# Fitting a helical minibinder to ribosomal protein uL5

This site on uL5, a protein of the large ribosomal subunit from Pseudomonadota, posed a problem of mixed chemistry. Hydrophobic side chains lay among charged ones on its helices, while neighboring loops exposed backbone groups able to form hydrogen bonds. A 68-residue binder had to match both kinds of surface.

Target sequence: MQTLTEKLYKNSIEDLNKKFSYKNSMAIPKLKMVSVNVGIKASESDNKTLAYLLSQISNITGQKAVLTKSRKAISTFKLRKDLAIGCRVTLRGKKMYHFLDKLINIALPRIRDFRGLSANGFNQSNHYSFGIKEHNIFLEVDLDNIPKLFGLNITVVTTAKTKEEALFLLKKINFPIK

Starting binder: MDYPTNPRDLLKYFIREYRRARRIIEEGEEDAEDARIKMGWYRRRIENILKLEGLEDLFEEIFEELEQ

Folding the sequences together gives this model.
């Protein structure tokens, strides 16, 4: 079944052409991938915490998460290179649209006093990044049995060549950007 | 939990959450300001789905029913 987010993107192609006057269909921006990253302190990086993190992020994204490792050795606290410090998932295709659909339509409105996402989240490559303070905004998270709350850092990668194109595309799929 | 995966199931979800938020406000519960913000988001989501489906003419009728 096609998600609302994918339907909105396909409908937005005409509007994108009207606003930006692309010369060919390959120039029209599209959603390339979504990256979900979670980090934890090295002091909290035990087997139970990592197993919980992997399970929760895998359930939230619908794709198996992968551990991320420290790139630096910090000898004063016995932090070694390659110590697991979080996890990540990269979503493409249908899984990307399913995740975006639940994020935009269900999870983000559940944030307490949510007033929208900052327009300042675009980088020099026109990728959009923002953070979620607590993973419990997702319905998959059982509020009664949360050993620890984790923040998520979400990056939406598009093929847009300018910030204006990326912003227009994201607003067309109902990203709540101010 | 099963997320709504299509526009019609999402519409049902948004209507339910709009009603829940409105009830919190009407009962004077502690989270009334948060509920007011959420009600606004769910109203906008309902409007967007109805617009996508070509049903803008039903906006007033639907929200009059929801306020019952």
């Amino acid at each position: 079944m096609q998600t609302l987010t994918e339907k909105l993107y396909k409908n937005s192609i005409e509007d994108l052409n009207k606003k930006f006057s692309y010369k060919n269909s390959m120039a029209i921006p599209k959603l390339k991938m979504v990256s979900v990253n979670v980090g934890i302190k090295a002091s909290e990086s035990d087997n139970k915490t990592l197993a919980y993190l992997l399970s929760q992020i895998s359930n939230i994204t619908g794709q198996k998460a992968v551990l991320t490792k420290s790139r630096k050795a910090i000898s004063t606290f016995k932090l070694r290179k390659d110590l697991a410090i979080g996890c990540r998932v990269t979503l493409r295709g249908k899984k990307m649209y399913h995740f975006l659909d639940k994020l935009i339509n269900i999870a983000l409105p559940r944030i307490r006093d949510f007033r929208g996402l900052s327009a300042n989240g675009f980088n020099q490559s026109n990728h959009y990044s923002f953070g979620i303070k607590e993973h419990n905004i997702f319905l998959e998270v059982d509020l009664d049995n949360i050993p620890k709350l984790f923040g998520l850092n979400i990056t939406v990668v598009t093929t847009a060549k300018t910030k204006e194109e990326a912003l227009f595309l994201l607003k067309k799929i109902n990203f709540p950007i101010k | 939990m099963d997320y709504p995966t299509n526009p019609r199931d999402l519409l049902k979800y948004f209507i339910r959450e709009y009603r829940r938020a409105r009830r919190i406000i009407e009962e004077g519960e502690e989270d009334a300001e948060d509920a007011r913000i959420k009600m606004g988001w769910y109203r906008r989501r309902i409007e967007n789905i109805l617009k996508l489906e070509g049903l803008e003419d039903l906006f007033e009728e639907i929200f009059e029913e929801l306020e019952q």

The structures and binding effects described here were predictions, at best reasonable guesses, and none was measured. Each step edited the parent, the best binder up to that point.

## 1. Leu10→Phe and Asp34→Ser

Leu10, on the binder's first helix, touched target Leu4 and Ile106. Asp34, on the second, touched target Arg112 and hydrogen-bonded to the backbone of Asp113, close to its like charge. Computed binding went up sharply, and this design became the parent.

Phe10 additionally reached target Asp101 and Asn105, while Ser34 bonded to the target's Phe114 backbone. Broader packing and relief of repulsion may both have helped.

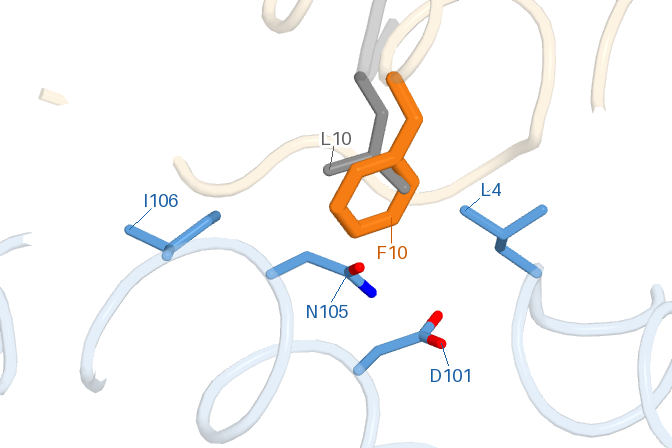
Leu10→Phe beside target Leu4, Asp101, Asn105 and Ile106, with the old side chain gray, the new one orange and target residues blue. Each close-up shows one of several predicted models, with close polar atoms joined by dashes; the discussion ignores those that don't recur across predictions.

## 2. Ser34→Arg and Glu53→Gly

Ser34 lay against target Asp113 and bonded to the Phe114 backbone; Glu53, on the second helix, formed a salt bridge with target Lys7. The pair was computed to be unfavorable.

Arg34 gained a salt bridge to target Asp113 but gave up the backbone bond, and Gly53 made no lasting contact. The new ion pair apparently could not repay those losses.

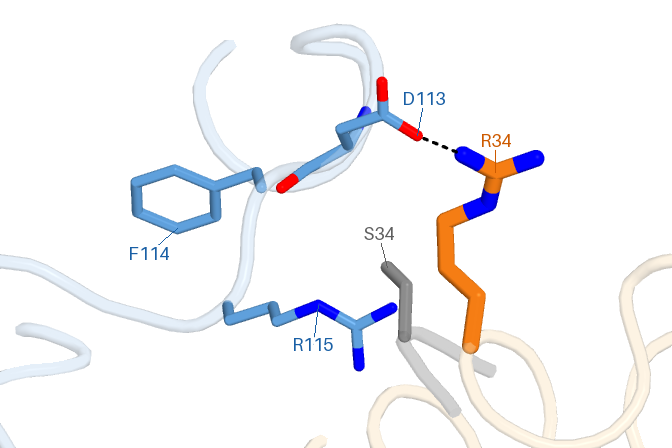
Ser34→Arg with target Asp113, Phe114 and Arg115.

## 3. Phe10→Leu and Arg45→Gln

Phe10 spanned target Leu4, Asp101, Asn105 and Ile106, while Arg45, on the second helix, bonded to the target's Asn174 backbone. Computed binding went down.

Of those partners, Leu10 kept only Leu4. Gln45 hydrogen-bonded to target Asn105 and Asn174, so the lost aromatic packing seemed the likelier cause.

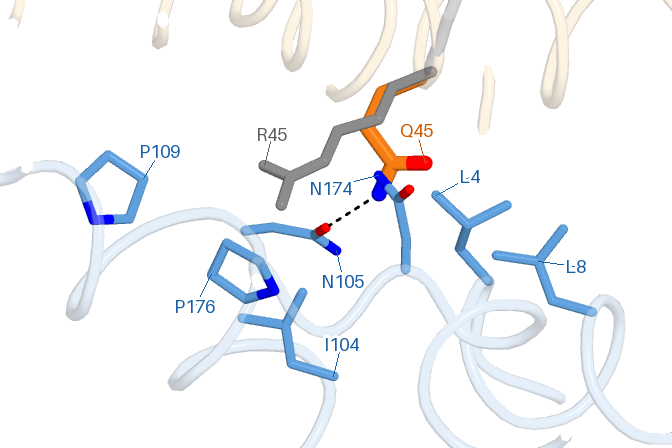
Arg45→Gln with nearby target residues, including Asn105 and Asn174.

## 4. Phe14→Leu and Lys38→Ile

Phe14, on the first helix, rested on target Leu4 and Asn105. Lys38, on the second, bonded to the target's Pro109 backbone. Together the edits were computed to be strongly unfavorable.

Leu14 only grazed target Asn105, and Ile38 lay against Pro109 and Phe114 without the hydrogen bond. Either loss could have mattered.

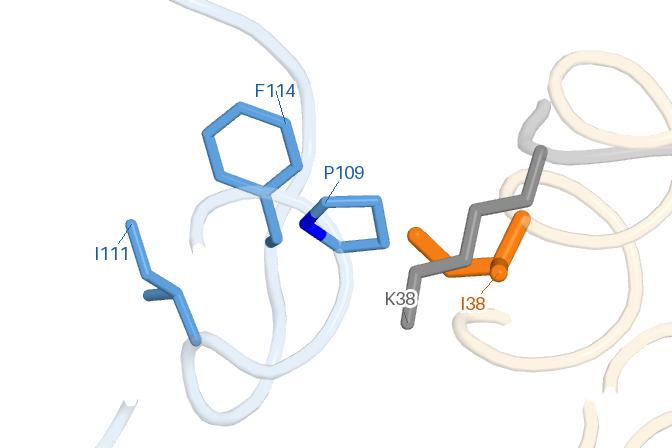
Lys38→Ile with target Pro109, Ile111 and Phe114.

## 5. Tyr3→Gln and Tyr42→His

Tyr3, in the binder's opening loop, touched target Lys102 and Ile106 and hydrogen-bonded to Glu140 and the Leu139 backbone. Tyr42, on the second helix, just brushed target Pro109. Computed binding was essentially unchanged, and the parent stayed.

Gln3 retained much of the packing and the bond to target Glu140, while His42 had no stable contact. Neither tyrosine seemed indispensable.

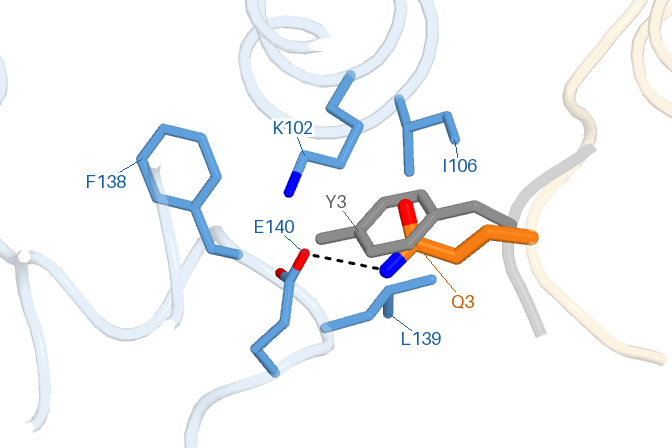
Tyr3→Gln with target Lys102, Ile106, Phe138, Leu139 and Glu140.

## 6. Ile37→Glu and Glu53→Thr

Ile37, on the second helix, leaned on target Arg115, and Glu53 paired with target Lys7. Computed binding went down steeply.

Glu37 still touched target Arg115 but formed no salt bridge, and Thr53 lost Lys7. Losing an ion pair and a hydrophobic side chain probably outweighed placing an acid near arginine.

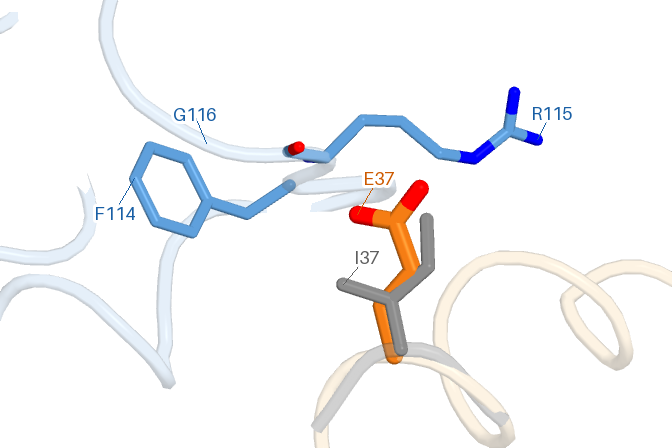
Ile37→Glu with target Phe114, Arg115 and Gly116.

## 7. Tyr3→Met and Glu53→Gln

Tyr3 bonded to target Leu139 and Glu140, and Glu53 to target Lys7. This combination was computed to be highly unfavorable.

Met3 preserved much of the packing but neither hydrogen bond. Gln53, shaped like glutamate but uncharged, no longer held target Lys7, suggesting that the charge mattered.

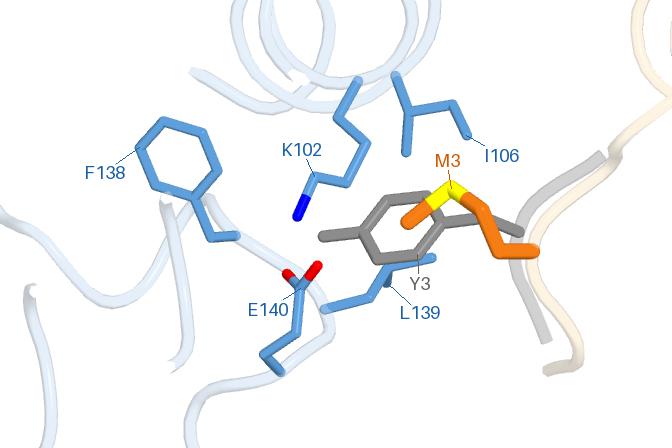
Tyr3→Met with target Lys102, Ile106, Phe138, Leu139 and Glu140.

## 8. Glu33→Ser and Tyr42→Lys

Glu33, on the second helix, lay against target Arg115, while Tyr42 skimmed target Pro109. Computed binding went down.

Ser33 hydrogen-bonded to target Arg115, and Lys42 remained marginal. The contacts offered little explanation, though added positive charge may have suited this arginine-bearing loop poorly.

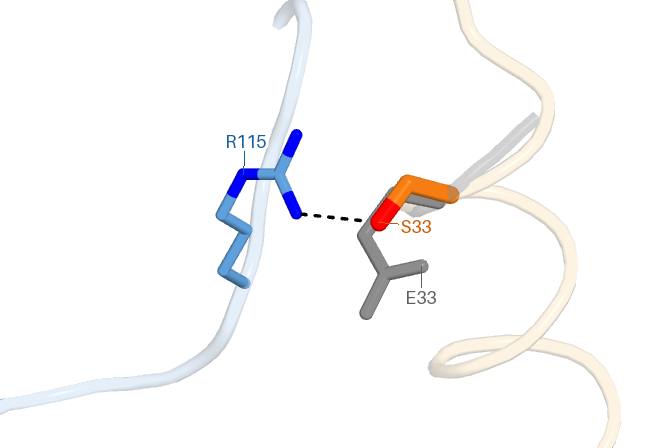
Glu33→Ser with target Arg115.

## 9. Phe10→Leu and Phe14→Leu

Both rings lay on target Leu4 and Asn105, with Phe10 also reaching Asp101 and Ile106. Their replacement was computed to be very unfavorable.

Leu10 retained only target Leu4 and Asn105, and Leu14 scarcely met Asn105. Leucine, though hydrophobic, seemed too small to cover this surface.

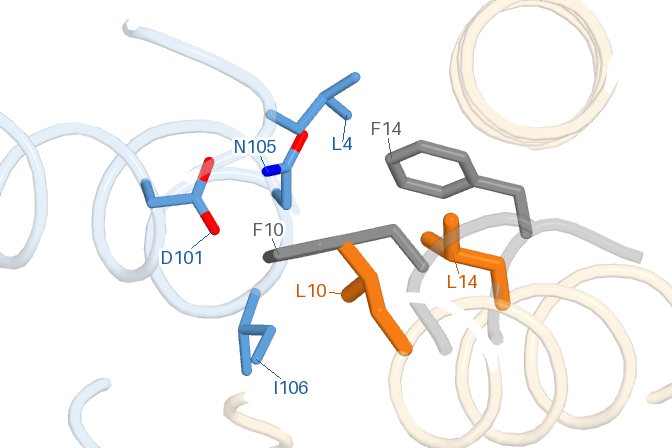
Phe10→Leu and Phe14→Leu with target Leu4, Asp101, Asn105 and Ile106.

## 10. Asn6→His and Phe10→Pro

Asn6, in the opening loop, touched target Met1, and Phe10 covered the patch around target Leu4 and Asn105. Computed binding went far down.

The binder shifted position. His6 bonded to target Asp101, but Pro10 had no lasting contact, and binder Tyr3 left target Lys102 and Ile106. Besides removing the ring, proline probably disturbed the helix, since it lacks a backbone NH.

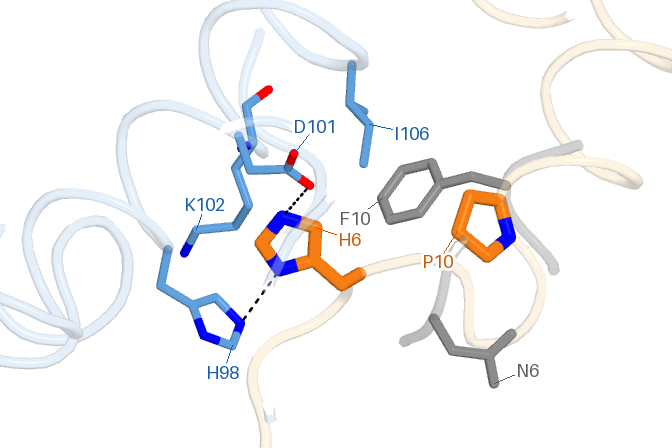
Asn6→His and Phe10→Pro, with the old binder overlaid on the new pose, near target His98, Asp101, Lys102 and Ile106.

## 11. Phe14→Leu and Ile49→Leu

Phe14 and the second helix's Ile49 both touched target Leu4, Phe14 also meeting Asn105. The edits were computed to be markedly unfavorable.

Leu14 lost its hold, Leu49 barely reached target Leu4, and binder Phe10 lost target Asp101 and Ile106. These side chains appeared to work as a cluster sensitive to shape.

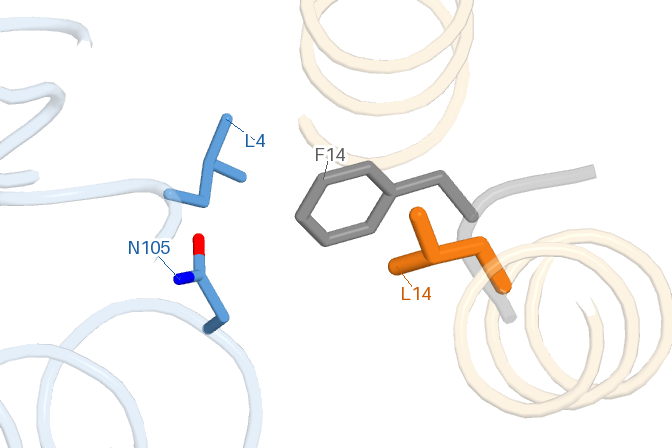
Phe14→Leu with target Leu4 and Asn105.

## 12. Tyr3→Trp and Thr5→Gln

Tyr3 bonded to target Leu139 and Glu140, whereas Thr5, in the same loop, grazed target Gln2. Computed binding held roughly level, leaving the parent in place.

Trp3 kept the packing and the bond to target Glu140; Gln5 stayed peripheral. As in step 5, the bond to the target's Leu139 backbone looked expendable.

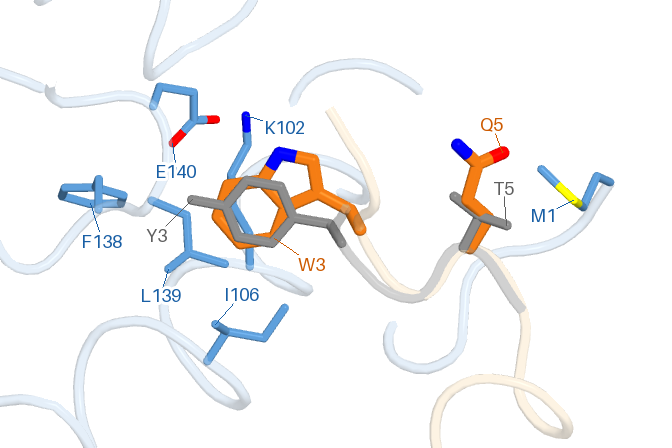
Tyr3→Trp and Thr5→Gln with nearby target residues, including Lys102, Ile106, Leu139 and Glu140.

## 13. Pro7→Leu and Arg45→Tyr

Pro7, at the start of the first helix, touched target Leu4 and Lys7. Arg45 lay against target Asn174 and bonded to its backbone. Computed binding went up, and both edits passed into a new parent.

Leu7 and Tyr45 kept their predecessors' partners. Binder Asn48 gained target Leu8 and Asn174, although Phe10 lost target Ile106 and Ile49 lost target Leu4. A snugger fit was plausible, but the contacts did not single out either edit.

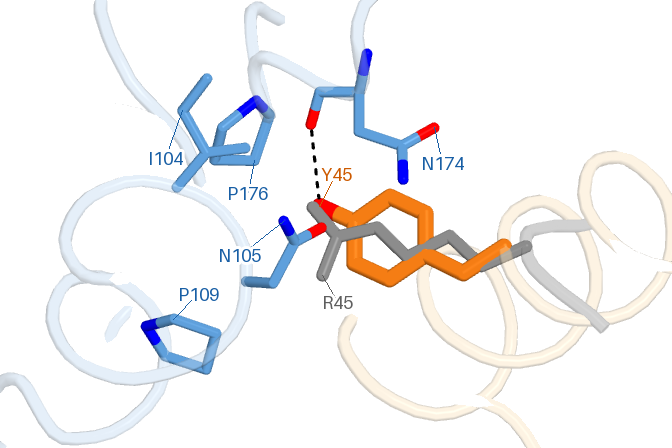
Arg45→Tyr with target Ile104, Asn105, Pro109, Asn174 and Pro176.

## 14. Phe10→Leu and Tyr45→Phe

Phe10 now touched target Leu4, Asp101 and Asn105, and Tyr45 bonded to the target's Asn174 backbone. The change was computed to be unfavorable.

Leu10 lost target Asp101, while Phe45, lacking the hydroxyl, touched Asn174 without bonding. Both losses may have contributed.

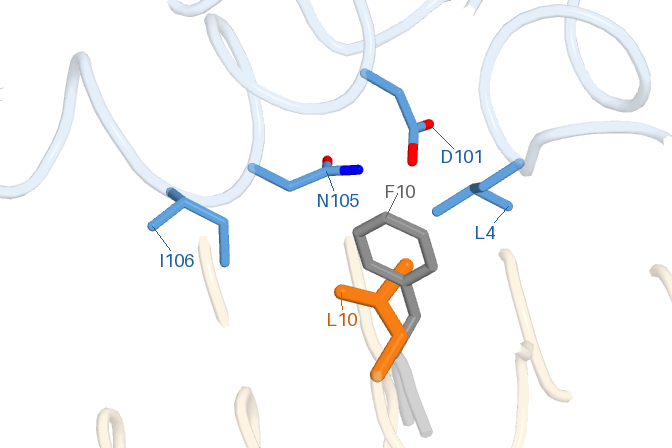
Phe10→Leu with target Leu4, Asp101, Asn105 and Ile106.

## 15. Asp31→Asn and Tyr42→Phe

Asp31, in the loop between the helices, sat near the like charge of target Asp113. Tyr42 now rested on target Pro109. The pair was computed to be about neutral and was not kept.

Asn31 had no persistent contact, and Phe42 still touched target Pro109. Presumably neither that repulsion nor the hydroxyl counted for much.

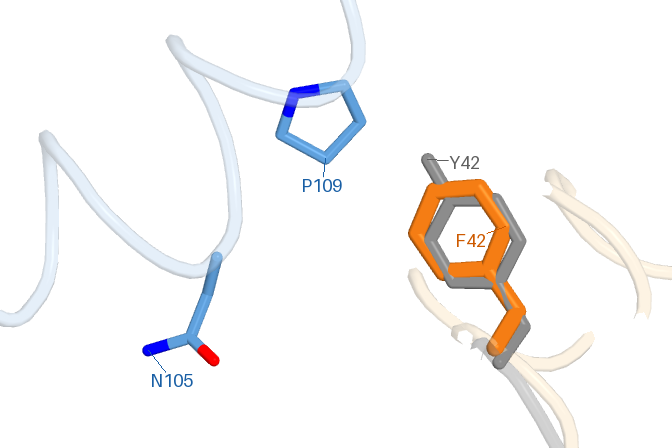
Tyr42→Phe with target Asn105 and Pro109.

## 16. Ser34→Arg and Leu52→Tyr

Ser34 bonded to the target's Phe114 backbone, while Leu52, late in the second helix, touched target Lys7, Leu8 and Asn11. Computed binding went down.

Arg34 bonded instead to the target's Ile111 backbone, and Tyr52 lost target Leu8. As in step 2, binder Glu33 and Lys38 lost packing contacts, hinting that arginine crowded this region.

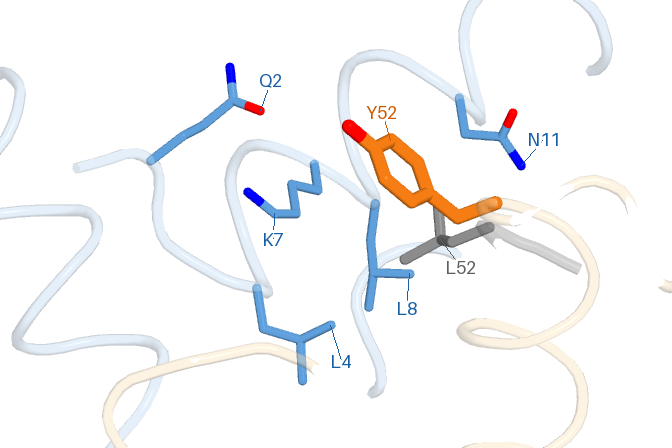
Leu52→Tyr with target Gln2, Leu4, Lys7, Leu8 and Asn11.

## 17. Asp31→Asn and Gly40→Arg

Asp31 lay near target Asp113; Gly40, on the second helix, had no regular partner. Computed binding hardly moved, and the parent was retained.

Asn31 only brushed target Asp113, and Arg40 found no partner either. Both positions seemed peripheral.

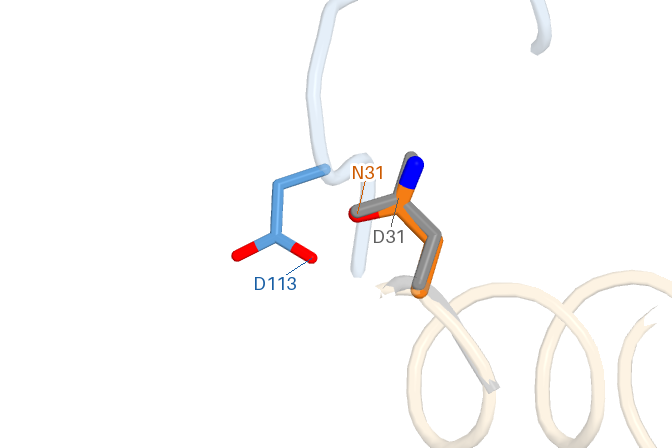
Asp31→Asn with target Asp113.

## 18. Tyr3→Glu and Leu7→Ile

Tyr3 touched target Lys102 and Ile106 and bonded to Leu139 and Glu140, while Leu7 lay on target Leu4 and Lys7. The edits were computed to be unfavorable.

Ile7 kept both partners. Glu3 packed only against target Lys102 and brought a like charge near Glu140, making it the more probable cause.

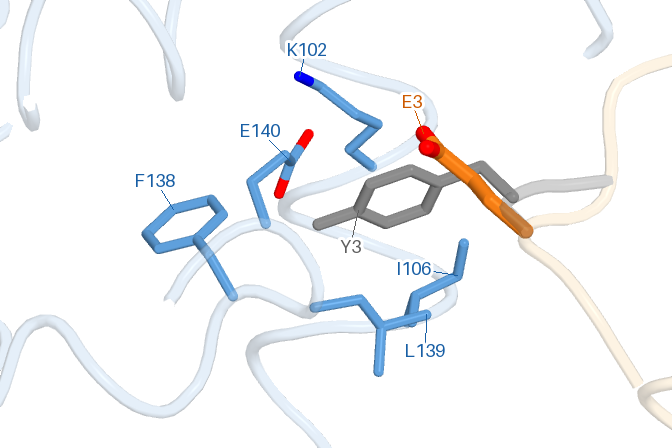
Tyr3→Glu with target Lys102, Ile106, Phe138, Leu139 and Glu140.

## What the target asked of a binder

The best design came from step 13 and carried Pro7→Leu, Leu10→Phe, Asp34→Ser and Arg45→Tyr. Its computed binding was far above that of the starting binder, with a confidently predicted interface.

Final binder: MDYPTNLRDFLKYFIREYRRARRIIEEGEEDAESARIKMGWYRRYIENILKLEGLEDLFEEIFEELEQ

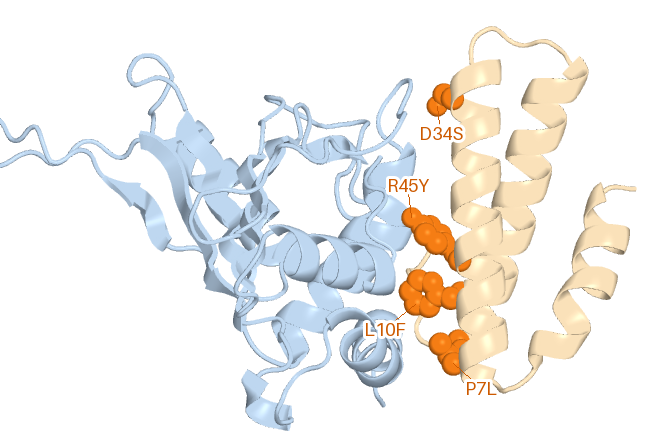
The final complex, with the target pale blue, the binder pale orange and side chains that differ from the start as orange spheres.

Because edits came in pairs, each position's role remained an inference. The predictions favored phenylalanines at binder positions 10 and 14, over target Leu4 and Asn105, and a glutamate at 53, within reach of target Lys7. They also favored a small polar residue at 34, beside the target's Phe114 backbone, and Tyr45, bonded to the target's Asn174 backbone, together with Leu7.

Position 3 accepted tyrosine, glutamine or tryptophan, each able to donate a hydrogen bond to target Glu140. Binder Ile37, Lys38, Ile49 and Leu52 seemed best left alone, whereas positions 5, 31 and 40 appeared tolerant and 42 accepted other rings. The predictions argued against leucine in place of either phenylalanine, proline at 10, arginine at 34, an acid at 3 and loss of the charge at 53.